# Mutating a minibinder against a Bacteroides thiol-disulfide oxidoreductase

The surface covered by the binder was made mostly of loops, where a tryptophan, a cysteine and an aspartate lay near several aliphatic side chains. It belonged to a thiol-disulfide oxidoreductase from Bacteroides, and the binder, 93 residues long, met it chiefly with its first helix and first strand. All structures and changes in binding were computed, and none was checked by experiment.

Target sequence: SNAKVTVGKSAPYFSLPNEKGEKLSRSAERFRNRYLLLNFWASWCDPQPEANAELKRLNKEYKKNKNFAMLGISLDIDREAWETAIKKDTLSWDQVCDFTGLSSETAKQYAILTLPTNILLSPTGKILARDIQGEALTGKLKELLKTE

Starting binder: SEVDKLAQKIAKFKREHKEALGMKITASLDDDDGYPVLRFKIEFKNKSALRKFLKFLKSQPNDKITMEEDIDIDDDDVELELSIRDNRSRRRR

Backbone model:
Amino acid sequence: SNAKVTVGKSAPYFSLPNEKGEKLSRSAERFRNRYLLLNFWASWCDPQPEANAELKRLNKEYKKNKNFAMLGISLDIDREAWETAIKKDTLSWDQVCDFTGLSSETAKQYAILTLPTNILLSPTGKILARDIQGEALTGKLKELLKTE
Amino acid sequence: SEVDKLAQKIAKFKREHKEALGMKITASLDDDDGYPVLRFKIEFKNKSALRKFLKFLKSQPNDKITMEEDIDIDDDDVELELSIRDNRSRRRR
């Protein structure tokens, strides 16, 4: 059962290194008390059409909003593939990867079944939505962040 | 794992050929009775692009991996569904 990763439940813990090797968790200052959009991805698969454009638009729109943050969690095993994809696709929000690939403990705990997958967390770390994208994601964020 | 390594080789091939072949790759992670299966759904611009990718796969022999290919071609779509798993992890019923 995936009861611990359903909407309304507390999200599993994670602690994963960014490009500089700094371990980031939900308690990191840049994520504390914020809505947090987790984007699970890998360089070997492509998002749905316009999905990356949407993430970039959200990043730009909410860049200065102190109540929102985004985090990319990659299932790559090769650092160069990961860093190249970040640069080529302009994934300019916080990015982490521990290079464990399909053996990723975080992906297992979050019950990741497809890539890419978005998961939206509340400021207290509860799961608000899974597999959310497009107008559903945009609308949800406008409602939660009181922007129009 | 050997499955992860193949996925990374596919990523490299995609980076080198994406625009020319019109490749789009999505993936799912299945749990088949405790054994992970990685499934790719790969779209291609045309039949020639698919053949180039299949030639690439044949050049990557790995007897530690089982690959199952399901090809779907119609007037507007050329698609490969590729399922890969580690041979050393025998499938349990």

Each step placed one mutation in the current lead, initially the starting binder, and was judged against it.

## Step 1: L29V

The binder's Leu29, in the first strand, packed against target Leu102 and shared a backbone hydrogen bond with Leu113. Valine was predicted to be neutral and was not adopted. It lost the Leu102 contact but kept the hydrogen bond, suggesting that backbone pairing mattered more than side-chain reach.

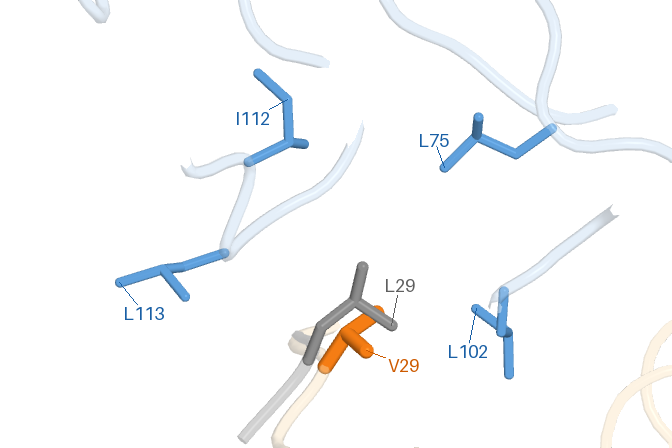
L29V beside target Leu102 and Leu113, with the old side chain gray, the new one orange and target residues blue. Only one of the repeated predictions is pictured each time, with dashes for its possible hydrogen bonds; the discussion ignores those that don't recur across predictions.

## Step 2: K5F

Lys5, in the binder's first helix, only grazed target Ile77. With phenylalanine, predicted affinity fell. The ring found no lasting partner, and binder Lys18 lost its salt bridge to target Asp46. Leaving a hydrophobic group exposed may have been the cost.

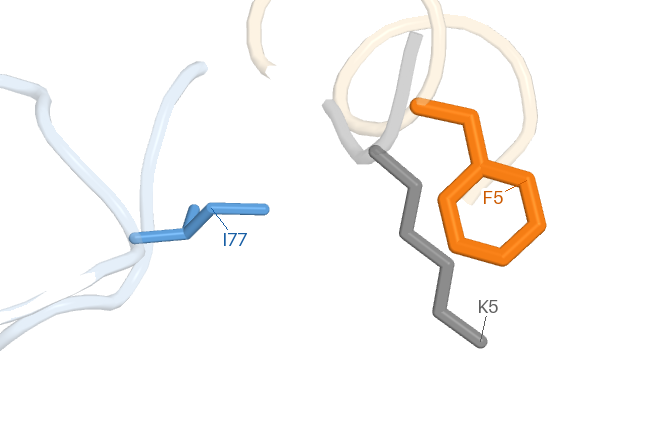
K5F near target Ile77.

## Step 3: K14R

Further along that helix, Lys14 packed and formed a salt bridge with target Asp46, and hydrogen-bonded to the Ser43 backbone. Arginine was predicted to be harmless, and the lead stood. The Ser43 bond and binder Lys18's salt bridge disappeared, but Arg14 still paired with Asp46, which apparently sufficed.

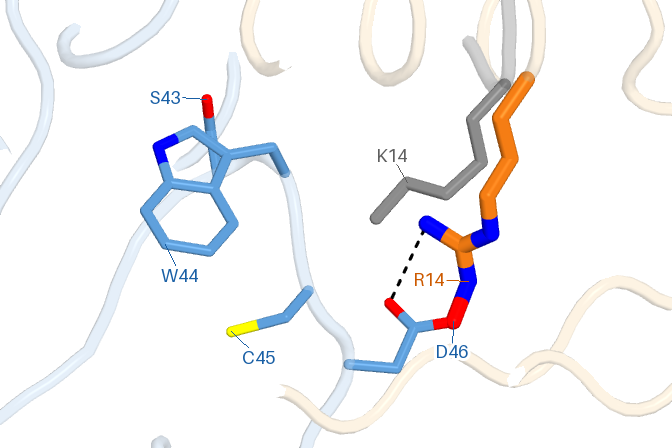
K14R with target Ser43, Trp44, Cys45 and Asp46.

## Step 4: A7T

The binder's helical Ala7 rested against target Trp44. Threonine left predicted affinity essentially unchanged and was set aside. It also packed on the ring, implying room for a slightly larger group, although binder Gln8 lost its hydrogen bond to target Asp76 and the Lys18 salt bridge was absent.

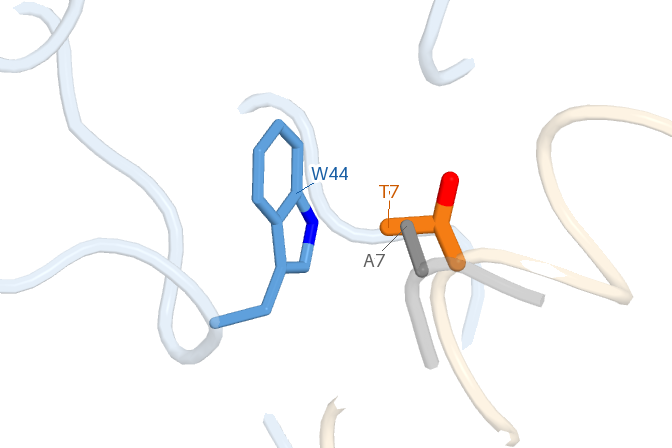
A7T against target Trp44.

## Step 5: D4E

Asp4, early in the binder's helix, nestled against target Ile77, Gly101 and Leu102 and hydrogen-bonded to the Leu102 backbone. The glutamate variant underperformed in silico. All these contacts survived, and binder Ser28 gained packing on target Thr114, so contacts did not explain the decline. The longer side chain may have fitted less comfortably.

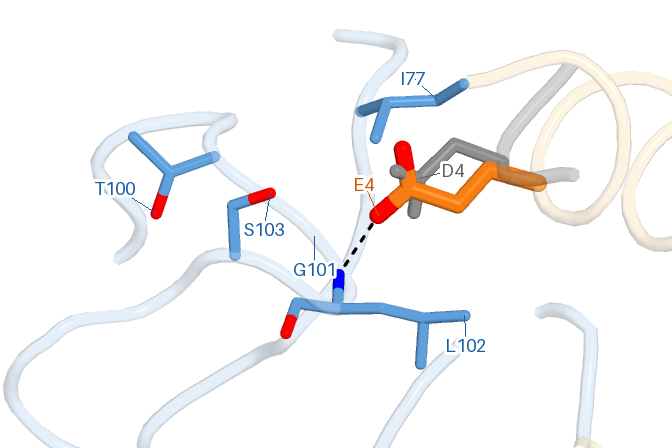
D4E among target Ile77, Gly101 and Leu102.

## Step 6: T26V

Thr26, in the binder's first strand, brushed target Cys45, Asp46 and Gln48. The model rated the valine variant about equally likely to bind, so threonine stayed. Valine, similar in shape, brushed only Gln48, and the missing hydroxyl had probably contributed little.

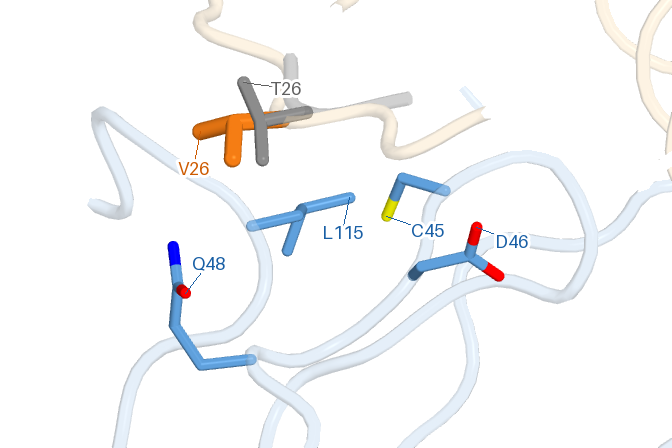
T26V near target Cys45, Asp46 and Gln48.

## Step 7: I25K

The neighboring Ile25 packed on target Cys45 and used its backbone to hydrogen-bond with Asp46. Lysine was predicted to be deleterious. In the shifted pose it lost those contacts and scarcely reached Trp44, while binder Ala27 left Trp44, Gln8 moved onto it and Lys18 lost its salt bridge. A long, charged side chain seemed unable to hold the strand in place.

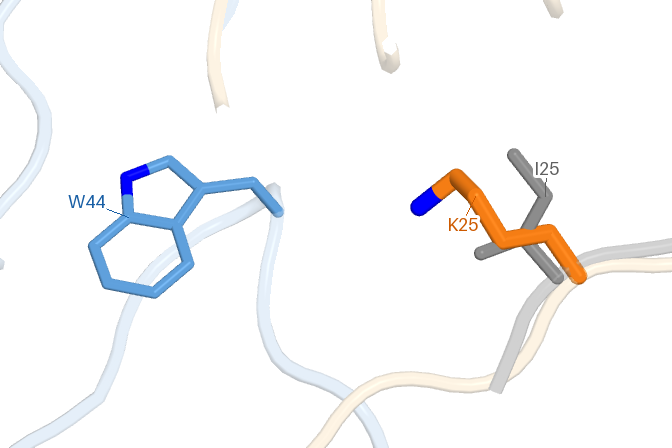
I25K near target Trp44, with the old binder superimposed on the new pose.

## Step 8: L6I

Leu6, in the binder's first helix, had no persistent target contact. Its isomer isoleucine was predicted to be neutral and was not retained. It also stayed clear of the target, as suited a conservative exchange outside the interface.

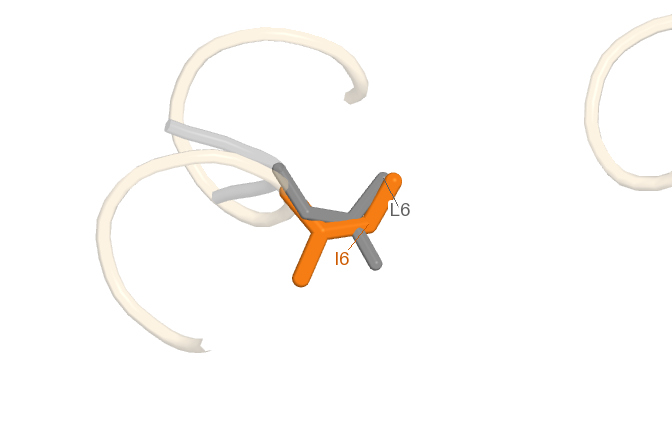
L6I, with no target residue close enough to draw.

## Step 9: S28T

Ser28, in the binder's first strand, lightly touched target Leu113 and Thr114. Predicted affinity rose with threonine, and this variant became the current lead. Thr28 made the same faint contacts, but binder Leu29 now packed on target Leu115, Ala11 packed on Ser43, and Gln8 hydrogen-bonded to the Asp78 backbone. Beta-branched residues favor extended conformations, so threonine may have steadied the strand.

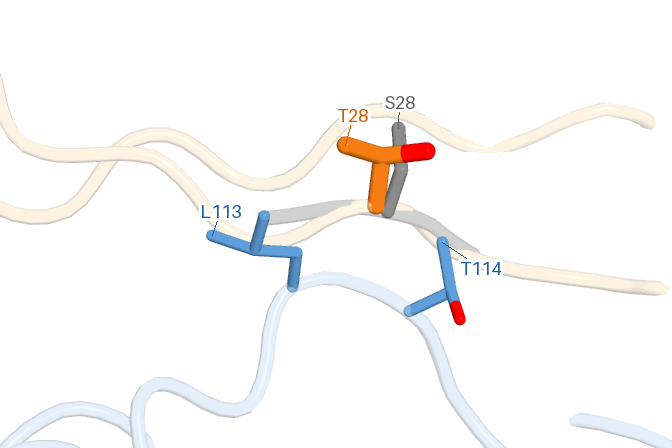
S28T beside target Leu113 and Thr114.

## Step 10: K14R

In this lead, Lys14 hydrogen-bonded to the backbones of target Ser43 and Cys45 as well as pairing with Asp46. Arginine again made no appreciable difference in silico, and lysine remained. Both hydrogen bonds vanished, as did one from binder Ile25 to Asp46, yet the packing and salt bridge persisted. Charge appeared to be the main requirement.

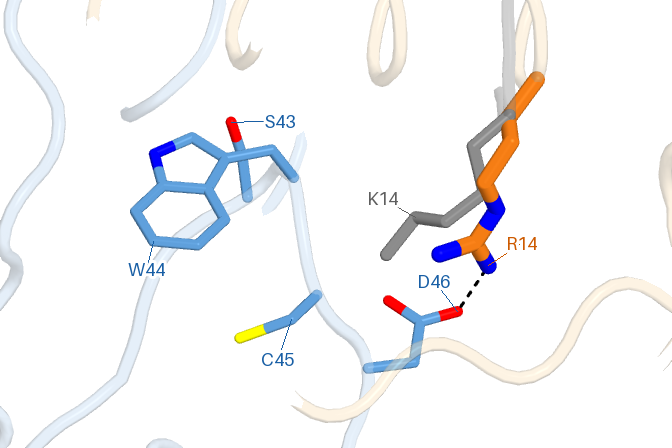
K14R in the S28T background, with target Ser43, Cys45 and Asp46.

## Step 11: D4V

Binder Asp4 still lay against target Ile77, Gly101 and Leu102, bonded to the Leu102 backbone. Valine was predicted to be harmful. It packed on Trp44, Ile77 and Leu102, but its side chain could not hydrogen-bond, and binder Gln8 lost its bonds to target Asp76 and Asp78. Added hydrophobic contact apparently did not repay these polar losses.

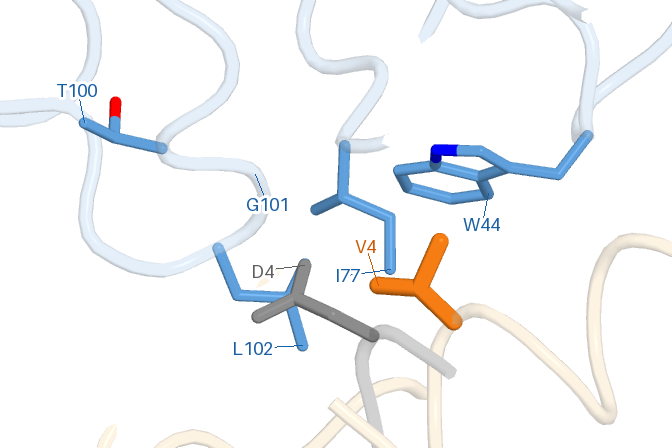
D4V among target Trp44, Ile77, Gly101 and Leu102.

## Step 12: K14E

This mutation reversed the charge of binder Lys14, the salt-bridge partner of target Asp46. Predicted affinity fell sharply. Glutamate placed a negative charge beside Asp46, while binder Gln8 withdrew from target Asp78 and Ala11 from Ser43. Given the tolerance of arginine, repulsion replacing attraction was the likely cause.

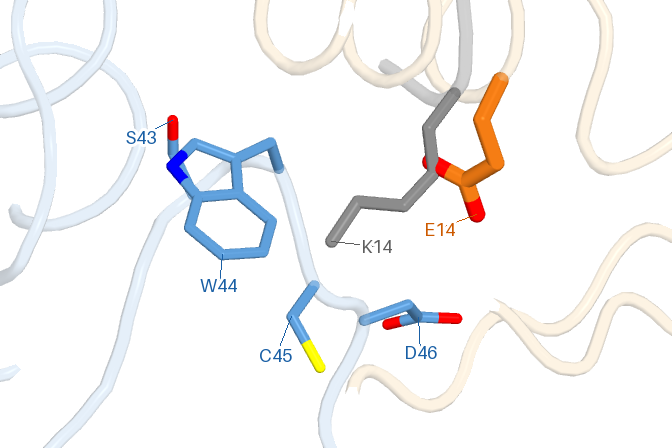
K14E beside target Ser43, Cys45 and Asp46.

## Step 13: K24I

Lys24, in the binder's first strand, made glancing contact with target Asp46 and Pro49. The isoleucine variant outperformed the current lead in silico and replaced it. Ile24 merely skimmed Asp46, so direct contacts offered no explanation. Its preference for strand conformations may have helped.

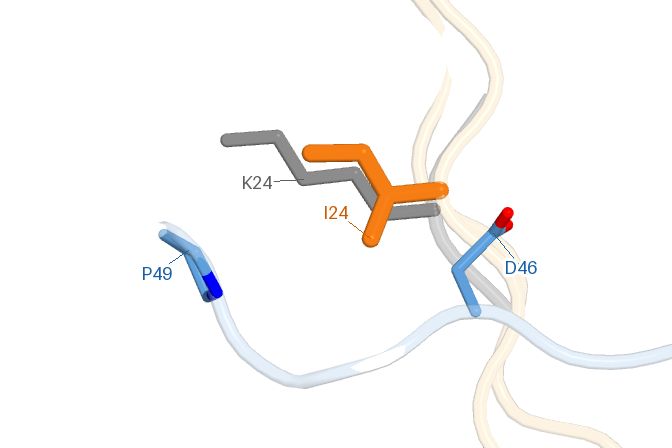
K24I near target Asp46 and Pro49.

## Step 14: D4Y

Binder Asp4, packed on target Ile77, Gly101 and Leu102 and bonded to the Leu102 backbone, was next changed to tyrosine. By the model, this variant was far less likely to bind. The packing remained, but the hydrogen bond moved to the Ser103 backbone, binder Val3 left Leu102, and Gln8 lost contacts with target Asp76 and Ile77. Together with glutamate and valine, tyrosine suggested that the site needed a side chain both short and polar.

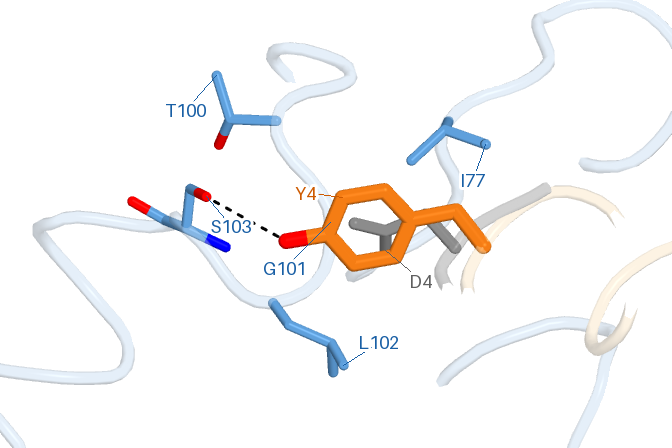
D4Y among target Ile77, Gly101, Leu102 and Ser103.

## Step 15: I25T

Binder Ile25 still packed on target Cys45 and hydrogen-bonded to Asp46. Threonine was predicted to be beneficial and was carried forward. It preserved the Cys45 packing and backbone pairing with Asp46, and binder Ile24 gained packing on target Gln48, although a side bond from the strand backbone to Asp46 and Lys14's bond to Cys45 were lost. Unlike lysine, threonine kept the beta branch, and its smaller size may have let the strand settle.

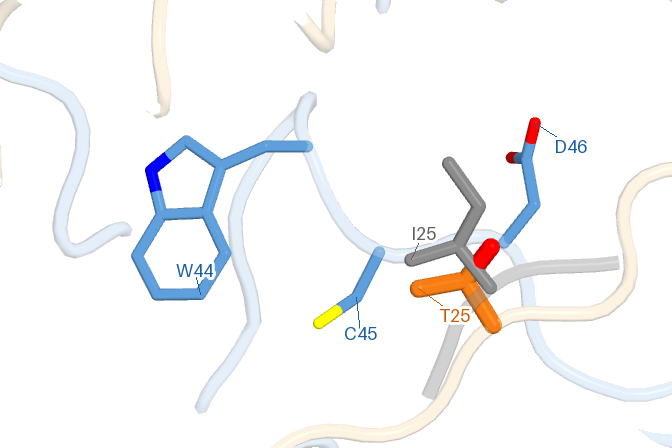
I25T with target Trp44, Cys45 and Asp46.

## Step 16: E79R

Glu79, in the binder's fourth strand, lay outside the interface. The arginine variant underperformed in silico. It made no steady target contact either, though binder Leu29 lost its packing on target Leu102. The charge reversal may have acted through the binder's own fold, but the contacts left the cause unclear.

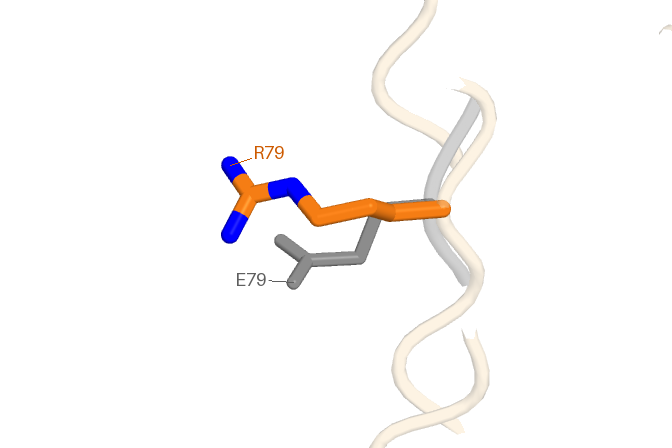
E79R, with no target residue within drawing range.

## Step 17: M23Y

Met23, in the binder loop preceding the first strand, just reached target Asp46. Tyrosine was predicted to be strongly deleterious. It packed on target Pro49, and binder Ile24 and Ala27 gained contact with Cys45, but Gln8 lost its bonds to the Ile77 and Asp78 backbones and Ala11 left Ser43. The ring may have tilted the helix away.

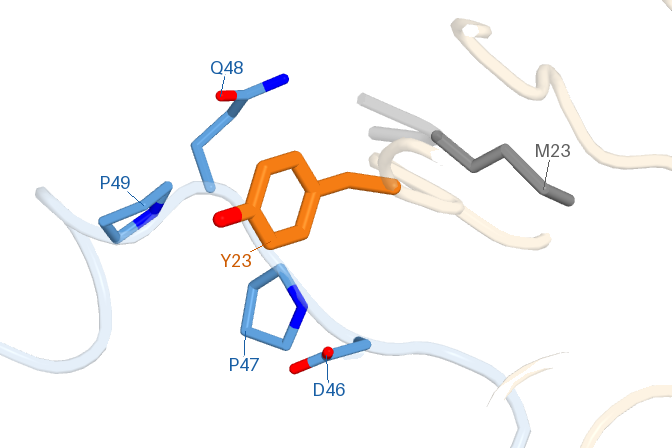
M23Y near target Asp46, Pro47, Gln48 and Pro49.

## The final design

The best design, from step 15, combined S28T, K24I and I25T. It far outperformed the starting binder in silico, and its interface was predicted with confidence.

Final binder: SEVDKLAQKIAKFKREHKEALGMITTATLDDDDGYPVLRFKIEFKNKSALRKFLKFLKSQPNDKITMEEDIDIDDDDVELELSIRDNRSRRRR

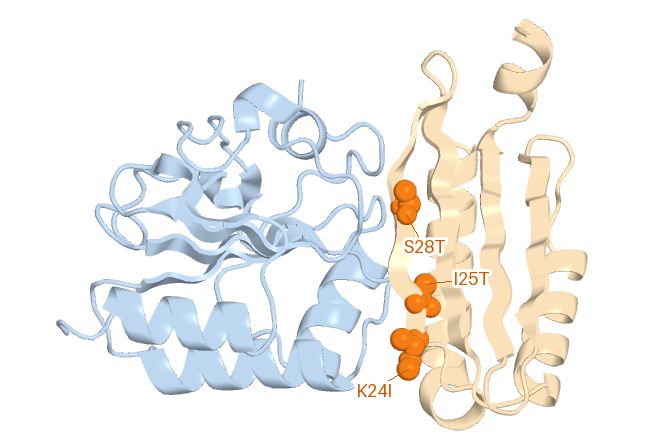
The final complex, with the target pale blue, the binder pale orange and mutated side chains as orange spheres.

## What the predictions favored at this surface

The predictions favored a binder strand whose positions 25, 27 and 29 paired with the backbones of target Asp46, Leu115 and Leu113. Beta-branched residues suited it, with isoleucine at 24 and threonine at 25 and 28. Target Trp44 was covered by the binder's Ala7, Ala11, Ala27, Leu38 and Phe40, and target Leu102 by the nonpolar Val3, Leu29, Pro36 and Leu38.

On the binder's helix, the model preferred aspartate at 4, bonded to the target's Leu102 backbone, and lysine or arginine at 14, opposite Asp46. Binder Lys18 also paired with Asp46, though that bridge appeared dispensable. Gln8 held target residues Asp76 to Asp78, and its contacts eroded in each of the largest predicted declines.

The binder substitutions to avoid, by these predictions, were a negative charge at 14, a longer or hydrophobic side chain at 4, lysine at 25, arginine at 79, and aromatic rings at the peripheral positions 5 and 23.